# Fitting a minibinder to a DUF4864 surface

This site posed a problem of mixed chemistry. The target, a DUF4864 domain-containing protein from Chloroflexota, presented aliphatic and aromatic side chains among charged groups and exposed backbone. A binder had to cover the nonpolar surface without leaving polar atoms short of partners.

Target sequence: MFQPPEPLYDAYPDPGLLAADVVSLQLDALQNNDLMPDDAGIRIAYRFASPNNRAATGDLERFIALVKNPLYAPLIGFDRAELGQAHIALGLDEAWQQVWIVRRIDGTAGFRWVLSRPQRGDFAGCWLVDAVVRTK

Starting 66-residue minibinder: MKSPDYFYMSPEEAAENLSFALMLMEDFFKEDGKDEEKAKAVAKFFLKKLKAILELLEESEKQEKQ

Predicted complex (target, then binder):
Amino acid sequence: MFQPPEPLYDAYPDPGLLAADVVSLQLDALQNNDLMPDDAGIRIAYRFASPNNRAATGDLERFIALVKNPLYAPLIGFDRAELGQAHIALGLDEAWQQVWIVRRIDGTAGFRWVLSRPQRGDFAGCWLVDAVVRTK
Amino acid sequence: MKSPDYFYMSPEEAAENLSFALMLMEDFFKEDGKDEEKAKAVAKFFLKKLKAILELLEESEKQEKQ
């Protein structure tokens, strides 16, 4: 369900969000990216990128460019997403979830979200996104 | 449309994911002088990405044998 822009602008890491909630929030933001100024959707998605992810992908401007790379660009402005079950590792603060992106013009693309929940630091208890892997 | 829980990773797609990861690694190392903690964080990122790619390839191989 599309959420109003105000809830998206207030979407930040929070211990009350489940792993699947984080995936859905990032997808909502990315889907509506081109309807908001300054790549606001990608900027919102960046809020949920883990520190290790940010270390590799770089600052926000570089993260925006990387999401627009042809490998990930299908995530921007897609028509529909179908989410698989969220899978949580037993006894571990790790999760993954399969996402199927449907675009009217380009067809379908699959992505696997990989998440973790740190026990320490500024984001203790919050699910963050460690990586997104393109699938078919 | 296939179920969202049924997926497929071909060797071509695995190669594309690996090529993207190598691009990120190359860009990181071009920034000489990065501190030890940043290098460790980047290594952890790549290990997670590579592990996910490998797991997807293995799962796809099992699905094709069925």

The binder met the target with an N-terminal loop and two helices. Every structure and every effect on binding described here came from computation rather than experiment. Each mutant was built on the current lead and compared with it, and its mutations were carried forward only where stated.

## 1. A52->T

A52->T probably left the binder holding the target more tightly, as modelled. On helix 2, alanine had only grazed target V114 and V133, whereas threonine packed against both, suggesting that its branched side chain filled spare room over the strands. This mutant became the current lead.

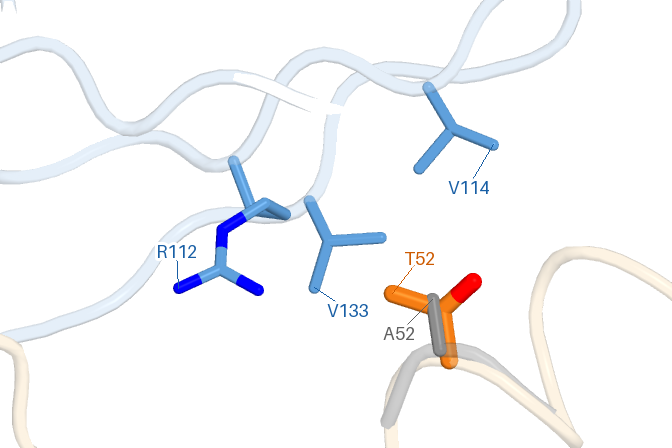
A52->T near target R112, V114 and V133, with the old side chain gray, the new one orange and target residues blue. The close-ups each come from a single predicted structure, whose polar contacts are dashed; the text counts only contacts that most of the models share.

## 2. Y8->H and L56->Q

For predicted binding, Y8->H with L56->Q was severely detrimental, and no reliable pose emerged. Loop residue Y8 had lain against target K136 and shared a backbone hydrogen bond with it, while L56 on helix 2 had covered target R112 and V133. Either replacement could have been responsible.

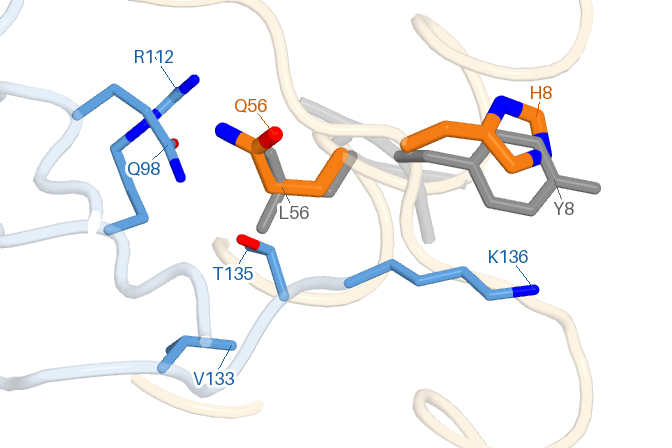
L56->Q and Y8->H laid onto the earlier pose, near target R112, V133 and K136.

## 3. K48->Q and I53->V

The computed effect of K48->Q and I53->V on binding was strongly negative, leaving the binder's placement uncertain. On helix 2, K48 had touched target V114 and formed a salt bridge with target D130, while I53 only brushed target V133. Losing the charge seemed the likelier cause, although it was not tested alone.

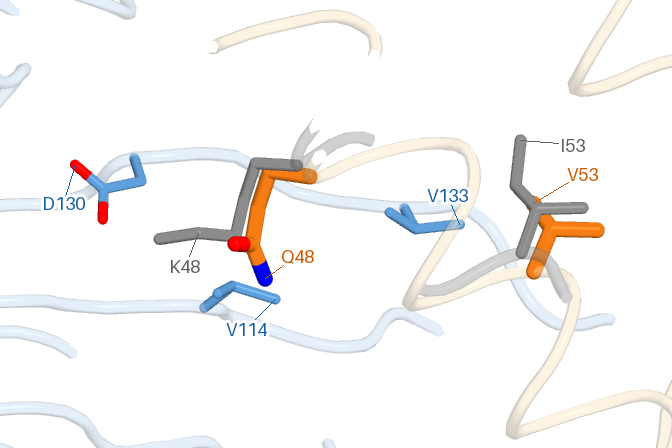
K48->Q and I53->V with target V114, D130 and V133.

## 4. D5->E and A41->P

With D5->E and A41->P, the binder was expected to bind much as before. In the loop, E5 kept the contacts with target G84 and Q85 and added a hydrogen bond to target H87. On helix 2, P41 reached target A55 as well as N52. Losses elsewhere, including binder K38's contact with target A55, may have offset these gains.

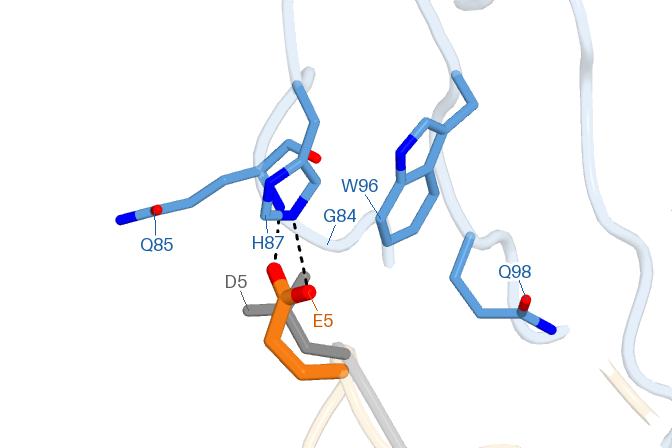
D5->E beside target G84, Q85 and H87.

## 5. F20->Y and A41->G

Had the binder taken on F20->Y and A41->G, the predicted result would have been a loss of binding. On helix 1, Y20 retained the packing against target L66, N69, L71 and Y72 and added a hydrogen bond to the L66 backbone. G41 loosened the contact with target N52. The cost may have come from desolvating the hydroxyl or from glycine destabilizing helix 2.

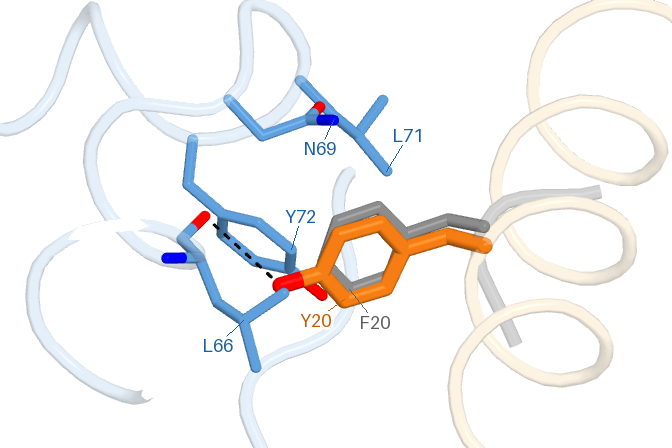
F20->Y among target L66, N69, L71 and Y72.

## 6. D27->S and K48->L

The mutant carrying D27->S and K48->L lost much of its predicted affinity and had no dependable pose. D27 on helix 1 had made only marginal contact with target R62. Leucine could not reproduce K48's salt bridge to target D130, again implicating that charge without isolating it.

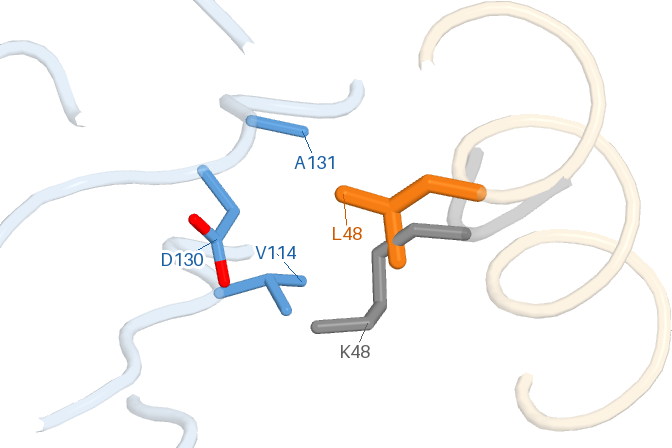
K48->L near target V114, D130 and A131.

## 7. P4->L

P4->L probably weakened binding, according to the prediction. Leucine kept proline's contacts with target E82 and L83 and added packing against target G84 and W100. However, neighboring loop contacts shifted, and binder Y6 lost both its packing and its backbone hydrogen bond with target W100. Proline's rigidity may have organized this loop.

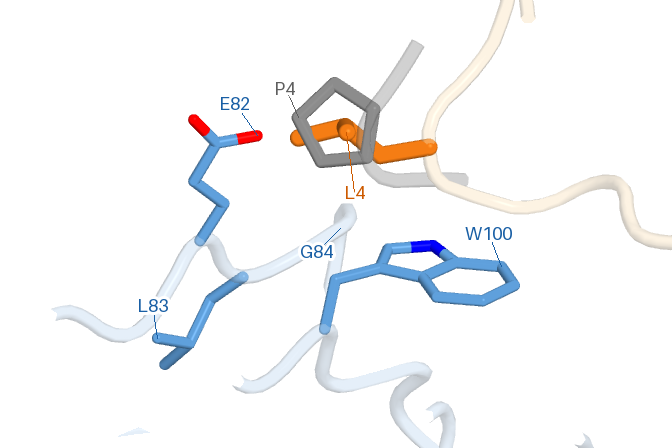
P4->L with target E82, L83, G84 and W100.

## 8. N17->Q

For modelled binding, N17->Q was detrimental. From helix 1, asparagine had hydrogen-bonded to the backbone of target R134. The longer glutamine bonded to target Y72 instead and lay against target V133 and R134, while binder Y8 lost its hold on target K136. The shorter amide apparently suited the spacing better.

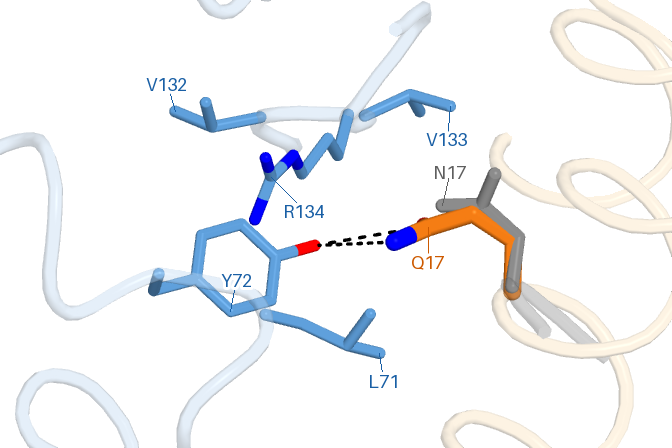
N17->Q near target Y72, V133 and R134.

## 9. K38->I and K49->R

The predicted effect of K38->I and K49->R was strongly negative, and the complex could not be modelled confidently. On helix 2, K38 had rested against target A55, and K49 had hydrogen-bonded to target Y72 and the V132 backbone. Arginine preserved the charge but perhaps not the geometry, though isoleucine could also have done the damage.

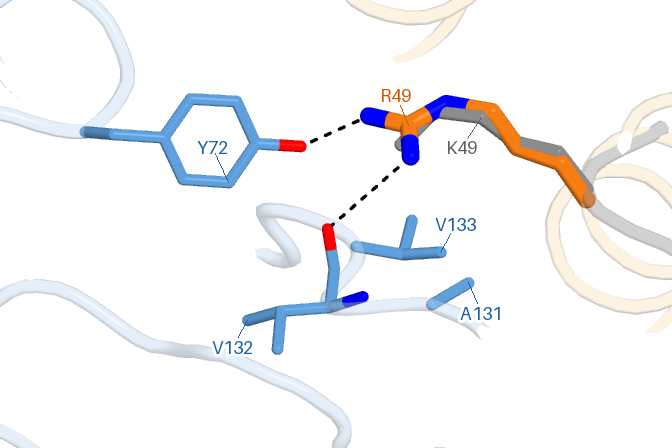
K49->R near target Y72, V132 and V133.

## 10. E13->I and L56->N

With E13->I and L56->N, the binder was predicted to bind more avidly. On helix 1, I13 gave up glutamate's hydrogen bond to the target K136 backbone but packed along target R134, T135 and K136. N56 made lighter contact than leucine had, while binder D5 gained a hydrogen bond to target H87.

Isoleucine plausibly suited the nonpolar stems of the target's basic side chains, although its contribution was not isolated. Both mutations entered the current lead.

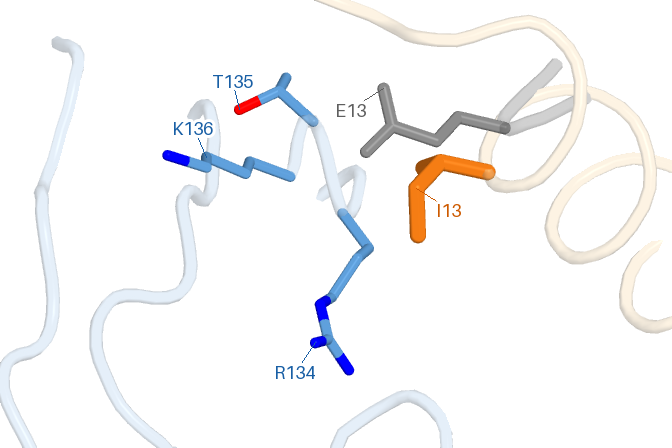
E13->I alongside target R134, T135 and K136.

## 11. D5->E and I53->L

Adopting D5->E and I53->L would have brought a loss of computed binding. D5 had hydrogen-bonded to target H87 and the Q85 backbone, but E5 left that site and merely brushed target K136. L53 found no lasting contact, and binder P4 lost its backbone hydrogen bond to target W100, consistent with a displaced loop.

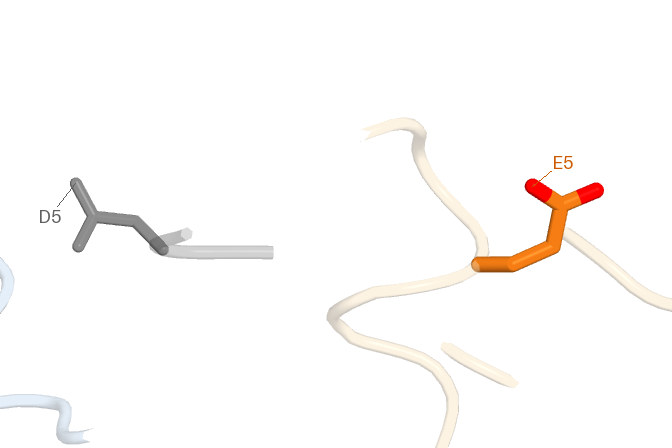
D5->E with the old binder laid onto the new pose and no target residue close enough to draw.

## 12. D5->E

The D5->E mutant lost predicted affinity with no accompanying mutation. Contacts with target G84, Q85 and H87 again disappeared, leaving E5 skimming target W100. One extra methylene seemed enough to unseat the loop here. Its tolerance in mutant 4 may have depended on the earlier background or on A41->P.

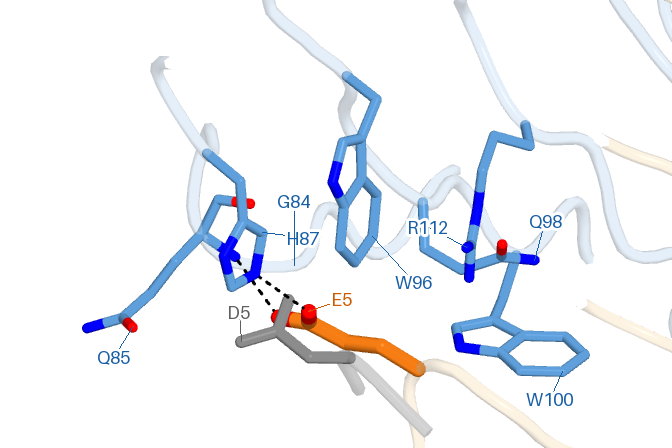
D5->E with target G84, Q85, H87 and W100.

## 13. E16->Q and K38->Q

Together, E16->Q and K38->Q probably loosened binding in the model. On helix 1, Q16 lay against target L71 just as glutamate had. Q38 lost contact with target A55, and binder K44 with target N52, suggesting a poorer grip along this part of helix 2.

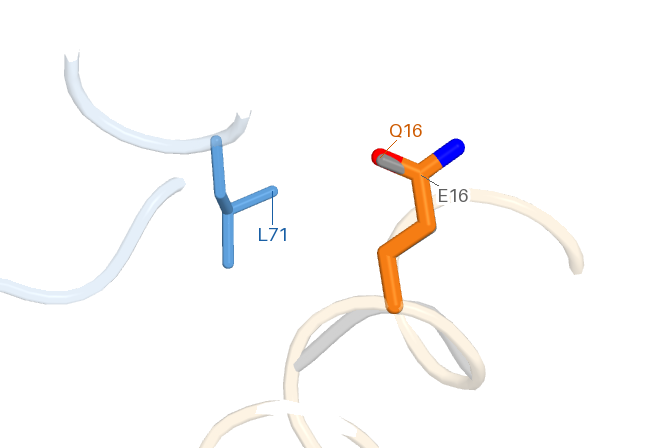
E16->Q beside target L71.

## 14. D5->H and I13->W

For predicted binding, D5->H with I13->W was highly detrimental. Histidine retained none of aspartate's contacts with target G84, Q85 and H87. Tryptophan kept target R134 and K136 but exchanged T135 for L71. The lost loop anchor, the bulky indole or both could have explained the decline.

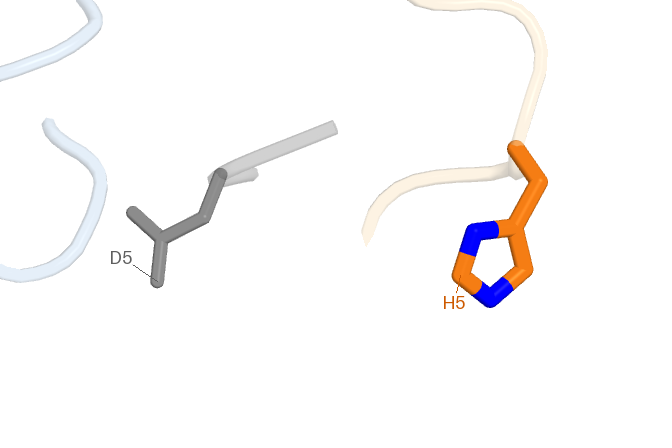
D5->H with the old binder laid onto the new pose and no target residue within drawing range.

## 15. K49->F and T52->V

The modelled effect of K49->F and T52->V on binding was positive. F49 traded lysine's hydrogen bonds to target Y72 and V132 for packing against target V133. V52 touched target R112 and V133, as the similarly shaped threonine had. A nonpolar ring may have avoided the cost of partly burying lysine's charge. This mutant became the current lead.

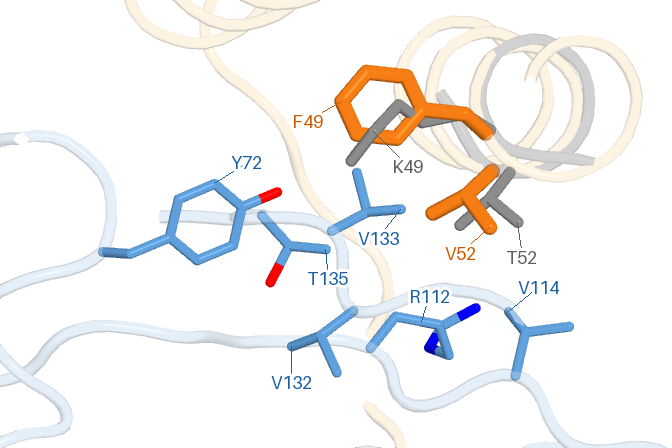
K49->F and T52->V near target Y72, R112, V132 and V133.

## 16. F20->R

With F20->R, the binder was expected to bind less avidly. Arginine still lay against target L66 and Y72 and gained a hydrogen bond to the L66 backbone, but it lost target N69 and L71. A flexible, charged chain apparently covered this largely nonpolar patch less well than a phenyl ring.

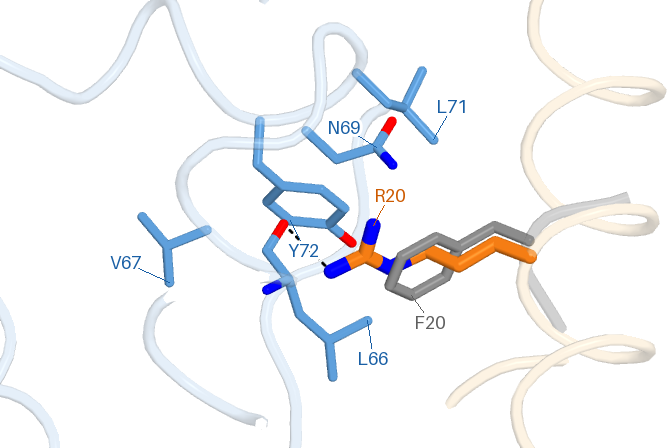
F20->R among target L66, N69, L71 and Y72.

## 17. E36->P and V52->T

Had the binder taken on E36->P and V52->T, predicted binding would have stayed about the same. Position 36 on helix 2 made no persistent target contact in either form, and T52 matched valine's packing against target R112 and V133. Unless proline masked a difference, this pointed to F49 as the main source of the gain in mutant 15. The current lead was retained.

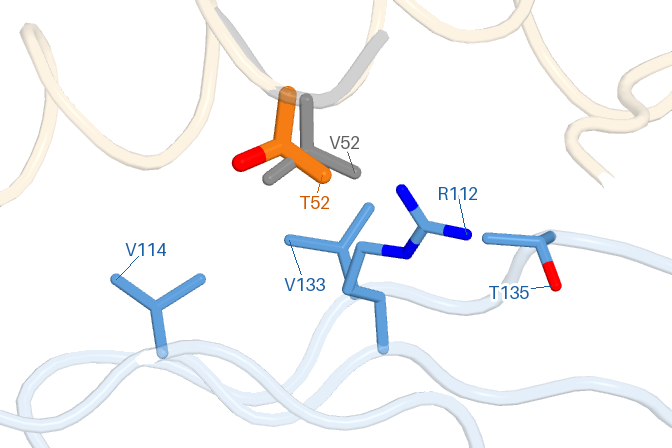
V52->T near target R112, V114, V133 and T135.

## What the predictions favored

The best design was mutant 15, which differed from the start by E13->I, K49->F, A52->V and L56->N. It was predicted to bind far better than the starting binder, with a confidently modelled interface.

Final sequence: MKSPDYFYMSPEIAAENLSFALMLMEDFFKEDGKDEEKAKAVAKFFLKFLKVILENLEESEKQEKQ

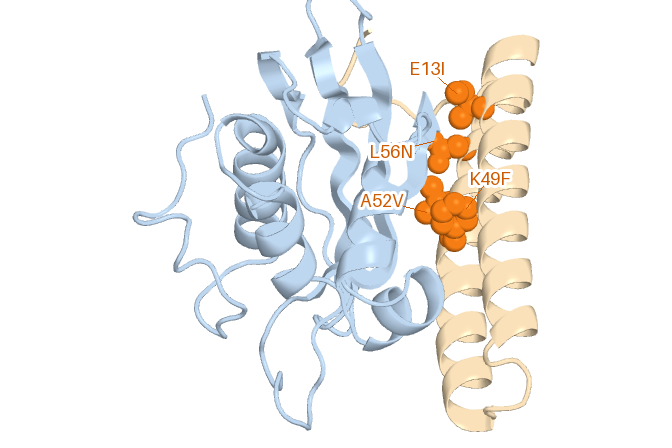
The whole final complex, with the target pale blue, the binder pale orange and side chains that differ from the start as orange spheres.

The predictions favored nonpolar cover over the target's C-terminal strand: isoleucine at binder position 13 along target R134 to K136, phenylalanine at 49 against target V133, and valine or threonine at 52. Of these, only threonine at 52 was tested alone. On the adjacent patch around target L66 and Y72, binder F20 fared best.

The favored polar anchors were binder D5 at target Q85 and H87, binder N17 at the target R134 backbone and, on evidence from double mutants, binder K48 opposite target D130. Leucine at 4, glutamine at 17, arginine at 20 and, in the later background, glutamate at 5 each lowered predicted binding. The predictions thus argued against lengthening the short polar anchors or giving up aromatic packing for a new hydrogen bond.